The binder covered a largely hydrophobic, mostly helical surface of an N-acetyltransferase from Pseudomonas, with polar and charged groups around its rim. Every structure and binding effect described here was predicted by computation, and none was measured.

Target sequence: MPIDPAALAISDEWERCPYPWRAVPEWKLKDPKGLDLALWHAQELCGLCYATPRRSRLRIKIILLEGQPTGTHPLKGLVAPLMLMAVRVYAQLLRCKVIQIERPEPGVVNYYQALGFEFDTAGCLVISADRF

Starting design, a 71-residue minibinder: DEIYFDGFFGGFSEEMLIEIFIQITENDRIFKFLLSKKNPVLKEYLAYLLERYGDRFSSKTKRFIERYLSQ

At the start, the binder's first helix lay over target Leu82, Met85, Ala86 and Val89, making polar contacts with Gln92 and Arg131. Its second helix covered target Leu78, Pro81, Tyr111 and Leu115, and its third reached His41, Pro74 and Leu75. Each variant was made from the working design, the best so far, and compared with it. Edits always refer to binder residues.

## Variant 1: Gln23Arg + Glu26Tyr

In the first helix, Gln23 hydrogen-bonded to target Gln92, and Glu26 formed a salt bridge with target Arg131. Replacing both was computed to be unfavorable. Arg23 only grazed target Val89 and Gln92, and Tyr26 found no stable partner. Losing both polar links probably outweighed a new salt bridge from binder Asp28 to target Arg88.

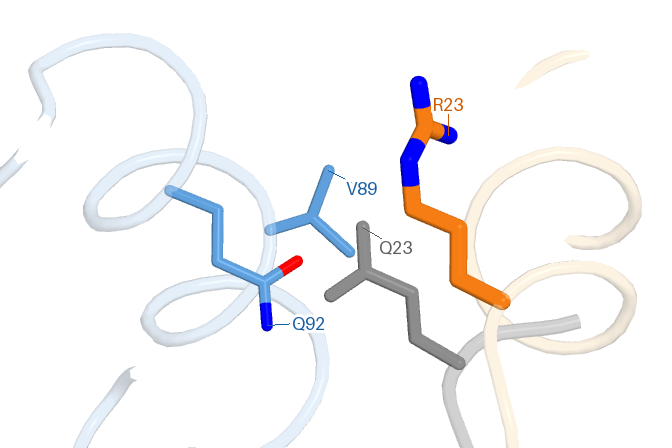
Gln23Arg near target Val89 and Gln92, with the old binder overlaid on the new pose, the old side chain gray, the new one orange and target residues blue. The close-ups each come from a single predicted structure, whose polar contacts are dashed; the text goes by what most predictions agree on, which may be fewer bonds.

## Variant 2: Asn27Ile + Arg29Phe

Asn27 rested on target Phe132, while Arg29 hydrogen-bonded to the target's Gln113 backbone and lay against Ala114, Leu115 and Gly116. The pair was computed to be unfavorable. Ile27 made no lasting contact, and Phe29 merely brushed the target. A phenyl ring cannot replace arginine's hydrogen bond, which may explain part of the loss.

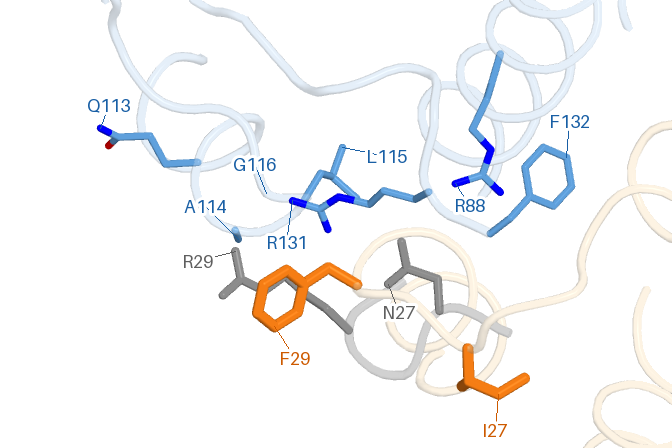
Asn27Ile + Arg29Phe, with target Gln113, Leu115 and Phe132.

## Variant 3: Phe8Leu

Phe8, in the binder's N-terminal loop, had no consistent contact with the target. Leucine here was computed to be strongly favorable, and this became the working design. Leu8 packed against target Leu39 and formed a backbone-to-backbone hydrogen bond with Trp40. Binder Tyr4 also gained contact with target His41 and Ala42, and binder Phe9 with target Met83. The smaller, branched side chain apparently let the loop settle along the target's strand.

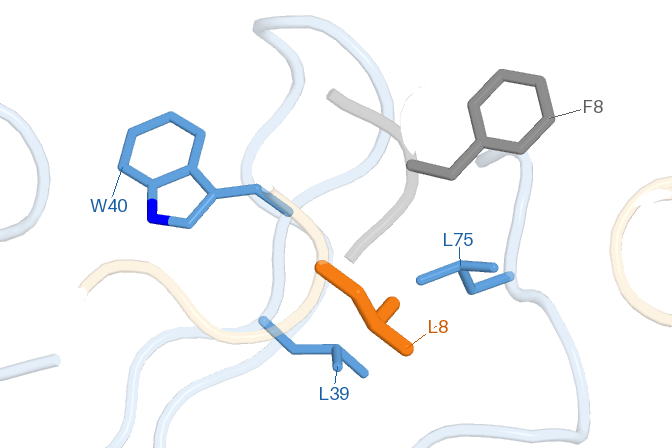
Phe8Leu near target Leu39, Trp40 and Leu75, with the old binder overlaid.

## Variant 4: Phe33Tyr

Phe33, in the second helix, sat against target Pro81, Tyr111, Ala114 and Leu115. Adding a hydroxyl was computed to be strongly unfavorable. Tyr33 kept most of those neighbors but lost Ala114, and the distant Leu8 lost its bond to target Trp40. This hydrophobic site may accommodate a polar group poorly, though the local contacts hardly explain so large an effect.

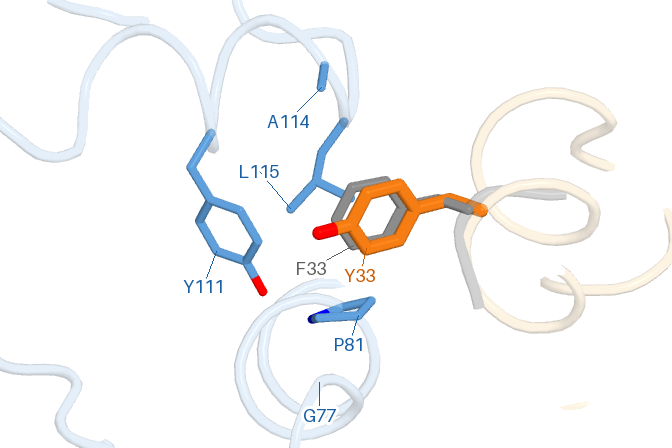
Phe33Tyr among target Pro81, Tyr111, Ala114 and Leu115.

## Variant 5: Tyr4Trp + Phe12Gln

Tyr4 lay on target His41 and Ala42, and Phe12 on target Leu37 and Ala86. Together the edits were computed to be unfavorable. Trp4 packed on target Trp40 and hydrogen-bonded to the backbone there and at Ala42, but Gln12 held no contact. The pose shifted and Leu8 left the strand, suggesting that the new bonds came at the expense of the existing loop arrangement.

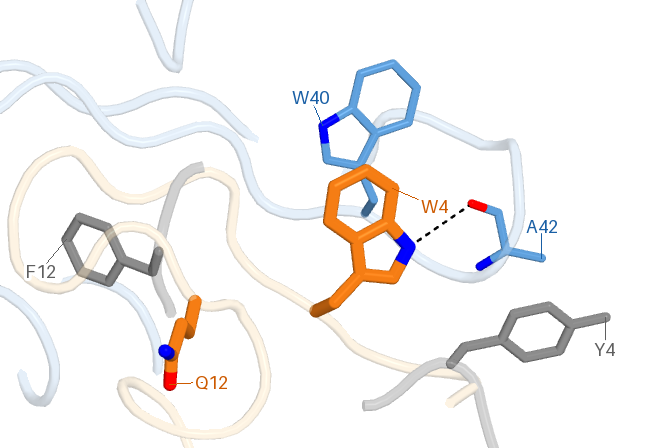
Tyr4Trp + Phe12Gln with target Trp40 and Ala42, the old binder overlaid.

## Variant 6: Ile24Leu

Ile24, in the first helix, leaned on target Met85. Its isomer was computed to be unfavorable. Leu24 still touched Met85, but the pose moved, separating Tyr4 from target His41 and Ala42, and Leu8 from target Leu39. Side-chain branching may therefore help set how the binder sits.

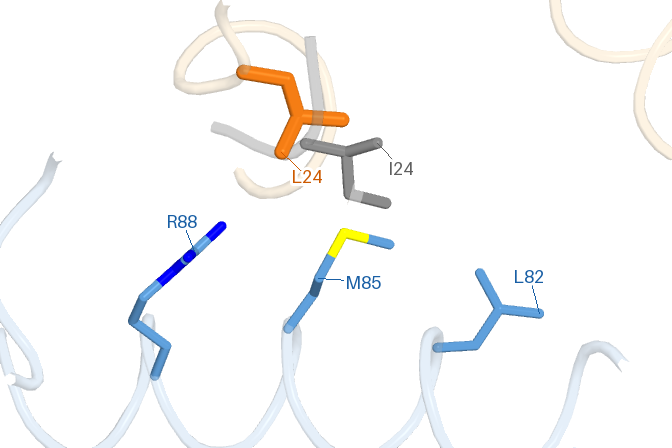
Ile24Leu beside target Leu82, Met85 and Arg88.

## Variant 7: Glu19Phe + Ile20Gln

Glu19 touched target Val89 and formed a salt bridge with Arg131, while Ile20 covered target Met85, Ala86 and Val89. The computed effect was strongly unfavorable. In a shifted pose, Phe19 only skimmed Arg131 and Gln20 retained just Val89. Removing a charge pair and placing an amide on a hydrophobic patch could both have contributed.

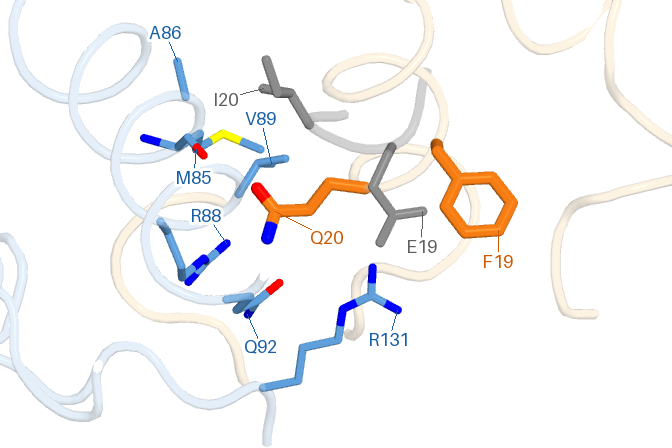
Glu19Phe + Ile20Gln facing target Met85, Ala86, Val89 and Arg131.

## Variant 8: Phe12Ser + Phe33Met

Phe12 contacted target Leu37 and Ala86, and Phe33 occupied the site between target Pro81, Tyr111, Ala114 and Leu115. Exchanging both rings was computed to be unfavorable. Ser12 made no steady contact, Met33 reached only Pro81 and Leu115, and the pose changed. Reduced hydrophobic coverage was a likely cause, though neither edit was tested alone.

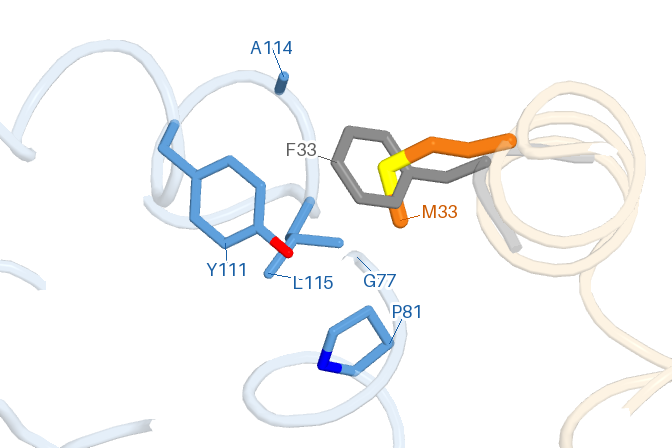
Phe33Met with target Pro81, Tyr111, Ala114 and Leu115.

## Variant 9: Tyr45Met

Tyr45, in the third helix, both packed against target His41 and hydrogen-bonded to it. Methionine was computed to be markedly unfavorable. Met45 did not engage the target, and loop residue Phe9 lost target Leu37 and Met83. The tyrosine may have helped support the binder's arrangement beside the strand.

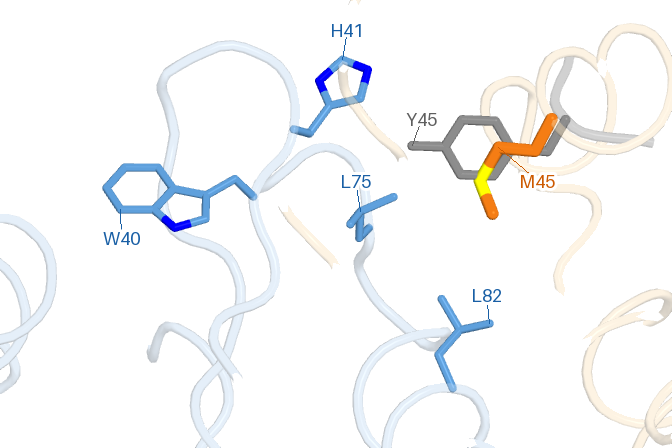
Tyr45Met near target Trp40, His41 and Leu75.

## Variant 10: Gly10Ser + Asn27Ser

Gly10 lightly touched target Met1, Pro2, Ala38 and Trp40, and Asn27 by now only grazed target Arg88. The two serines were computed to be favorable and joined Leu8 in the working design. Ser10 packed against target Pro2 and made a backbone-to-backbone hydrogen bond with Ala38, while Ser27 remained peripheral. Serine is less flexible than glycine and may have steadied the loop along the strand, but the edits were not separated.

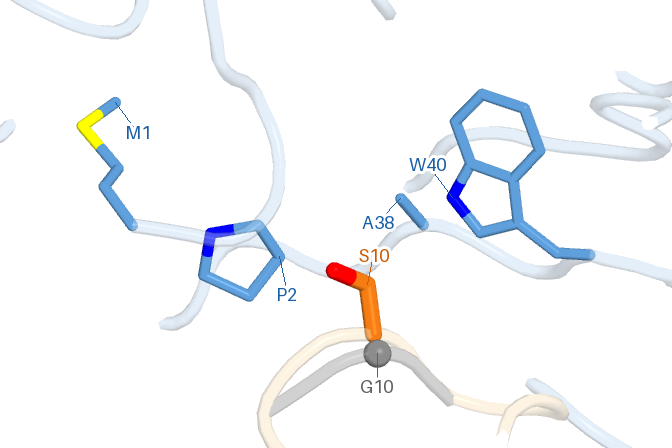
Gly10Ser with target Met1, Pro2, Ala38 and Trp40.

## Variant 11: Gln23Gly + Tyr45Ile

Gln23 now lay against target Val89 and Arg131 as well as bonding to Gln92, whereas Tyr45 only brushed target Trp40, His41 and Leu75. This combination was computed to be unfavorable. Gly23 scarcely reached the target, Ile45 had no stable contact, and Glu19 lost its salt bridge to target Arg131. Glycine removed the bonding side chain and may also have loosened the first helix.

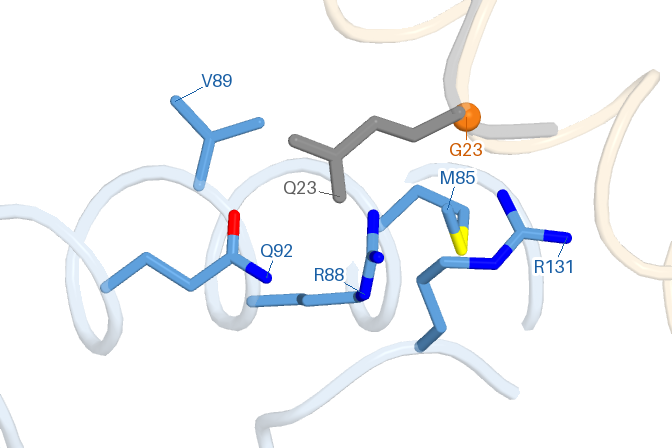
Gln23Gly with target Met85, Arg88, Val89, Gln92 and Arg131.

## Variant 12: Gln23Leu + Glu26Asp

Gln23 supplied the hydrogen bond to target Gln92, and Glu26 paired with target Arg131 while touching Phe132. The outcome was computed to be strongly unfavorable. The pose shifted, leaving Leu23 with a backbone hydrogen bond to Arg131 and Asp26 without a partner. Leucine lacks glutamine's amide, and aspartate, despite keeping the charge, may have been too short.

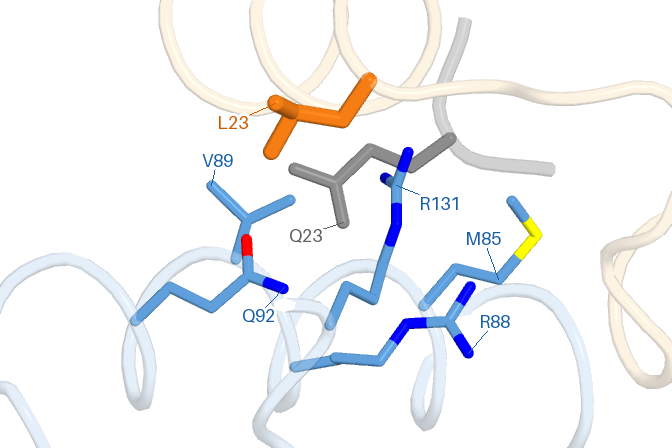
Gln23Leu near target Val89, Gln92 and Arg131.

## Variant 13: Phe9Ala + Gln23Tyr

Phe9 nestled among target Leu37, Leu39, Leu82, Met83 and Ala86, and Gln23 contacted target Val89, Gln92 and Arg131. Changing both was computed to be highly unfavorable. In the altered pose, Ala9 touched target Leu35, Tyr23 kept only Arg131, and Leu8 came off the strand. A methyl group probably could not fill the space left by the ring, although Gln23Tyr may share the cost.

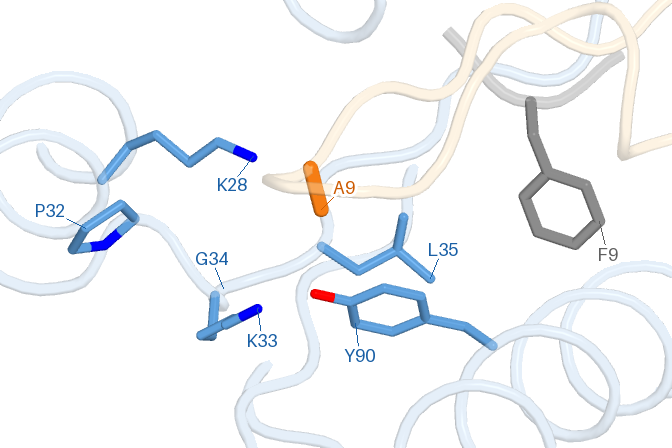
Phe9Ala near target Leu35 and Tyr90, with the old binder overlaid.

## Variant 14: Phe9Trp + Phe21Gln

Phe9 filled the hydrophobic pocket between the target's strand and helix, and Phe21 rested on target Leu82. These edits were computed to be strongly unfavorable. The pose moved, with Trp9 lying against target Leu35, Ala86 and Tyr90, and Gln21 making no steady contact. The indole may have been too bulky for the pocket, and glutamine offered Leu82 little hydrophobic surface.

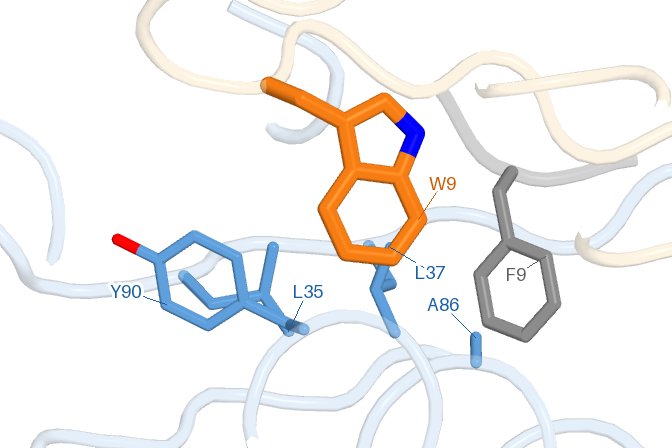
Phe9Trp with target Leu35, Leu37, Ala86 and Tyr90, the old binder overlaid.

## Variant 15: Gln23Met + Tyr45Leu

Gln23 hydrogen-bonded to target Gln92, and Tyr45 sat at the fringe near target His41. The double replacement was computed to be very unfavorable. The complex could not be modelled reliably, so no new contacts could be used to explain the result.

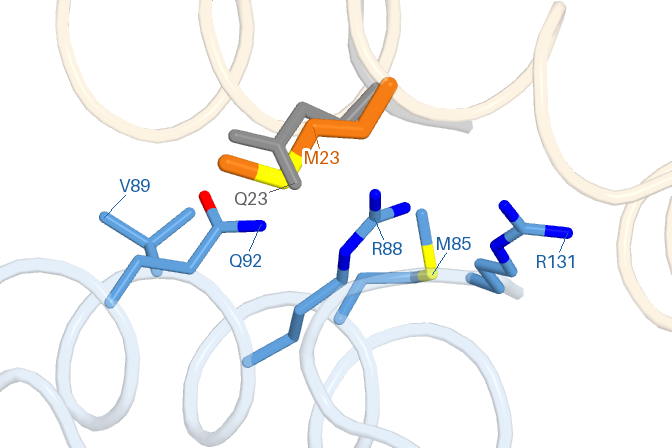
Gln23Met with target Val89, Gln92 and Arg131.

## Variant 16: Ile30Glu

Ile30, in the second helix, spanned target Met85 and Leu115. Glutamate was computed to be strongly unfavorable. Glu30 retained only Leu115, and neighboring Arg29 lost its bond to the target's Gln113 backbone. The likely penalty came from putting a carboxylate into hydrophobic surroundings without a compensating charge.

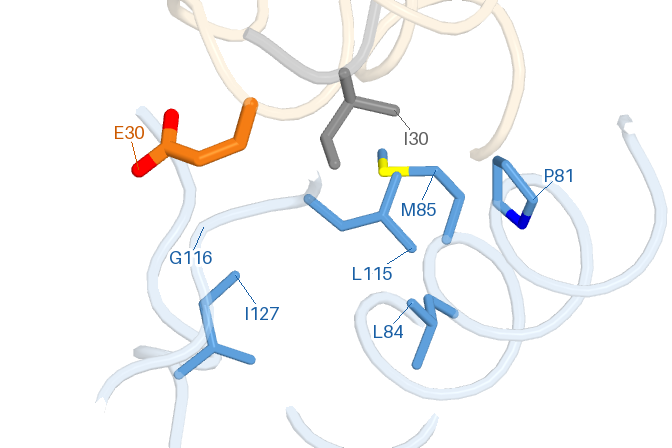
Ile30Glu among target Pro81, Leu84, Met85 and Leu115.

## Variant 17: Phe9Tyr

Phe9 was enclosed by target Leu37, Leu39, Leu82, Met83 and Ala86. Tyrosine, the sole edit here, was computed to be strongly unfavorable. Tyr9 left the pocket for target Tyr90 as the pose shifted. Taken with the alanine and tryptophan variants, this suggested a site matched to phenylalanine in both size and lack of polarity.

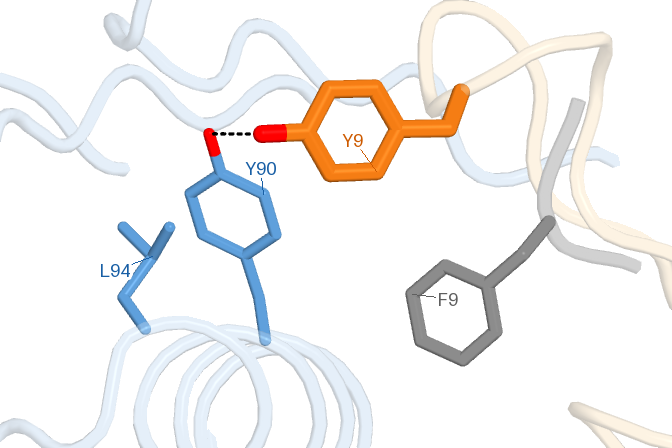
Phe9Tyr near target Tyr90 and Leu94, with the old binder overlaid.

## Variant 18: Gly7Asn

Gly7, in the N-terminal loop, made only glancing contact with target Trp40. Asparagine was computed to be roughly neutral and was not carried forward. Asn7 touched Trp40 just as lightly, although Arg29 lost its bond to target Gln113. The position seemed to have room for a side chain but little to offer it.

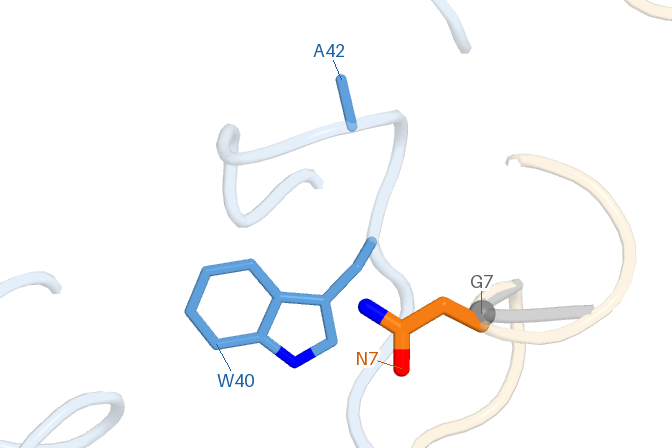
Gly7Asn beside target Trp40 and Ala42.

## Variant 19: Leu8Met + Glu26Asp

Leu8 packed on target Leu39 and bonded to the Trp40 backbone, while Glu26 engaged target Arg131 and Phe132. The pair was computed to be strongly unfavorable. In a displaced pose, Met8 only grazed target His41 and Ala42, and Asp26 again lacked a partner. Position 8 may need leucine's particular shape, but the lost salt bridge could also account for the result.

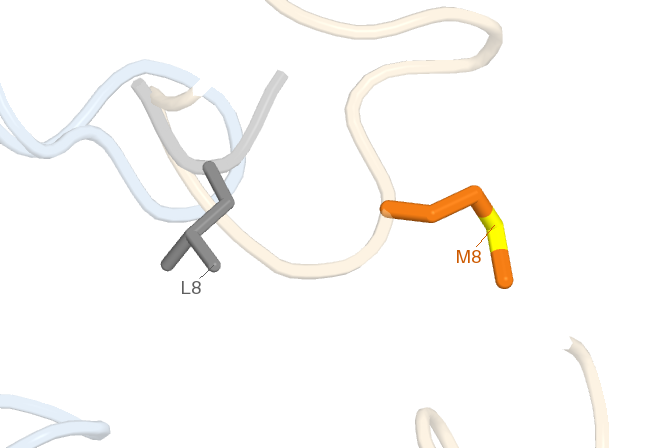
Leu8Met with the old binder overlaid and no target residue close enough to be drawn.

## The final design and what the predictions favor

The best design was variant 10, carrying Phe8Leu + Gly10Ser + Asn27Ser. It was computed to be much more favorable than the start, with a confidently predicted interface.

Final sequence: DEIYFDGLFSGFSEEMLIEIFIQITESDRIFKFLLSKKNPVLKEYLAYLLERYGDRFSSKTKRFIERYLSQ

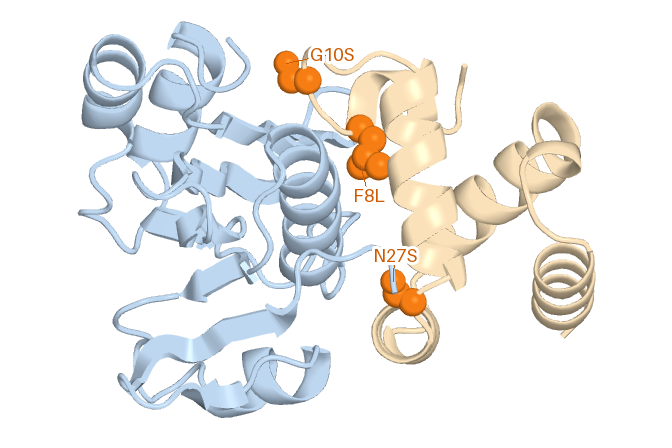
The final complex, with the target pale blue, the binder pale orange and side chains that differ from the start shown as orange spheres.

The predictions favor a binder that covers the target's hydrophobic helical face and also runs a loop along the adjacent strand. That loop does best with leucine at position 8 against target Leu39, phenylalanine at 9 in the pocket beside Leu82 and Met83, and backbone bonds from Leu8 and Ser10 to target Trp40 and Ala38.

On the helices, they favor isoleucine at binder positions 20, 24 and 30 around target Met85, and phenylalanine at 33 against target Pro81, Tyr111 and Leu115. Binder Tyr45 is worth keeping despite its light final contact. At the rim, the preferred binder residues are Glu19 and Glu26 for target Arg131, Gln23 for Gln92, and Arg29 for the Gln113 backbone, although these, like Ile20, were only changed in pairs.

The predictions argue against hydroxyls on the rings at 9 and 33, a charge at 30, and trading the rim's polar side chains for shorter or hydrophobic ones. Even conservative edits deserve caution, since many unfavorable variants, including those edited far from the loop, disturbed its modelled hold on the target's strand.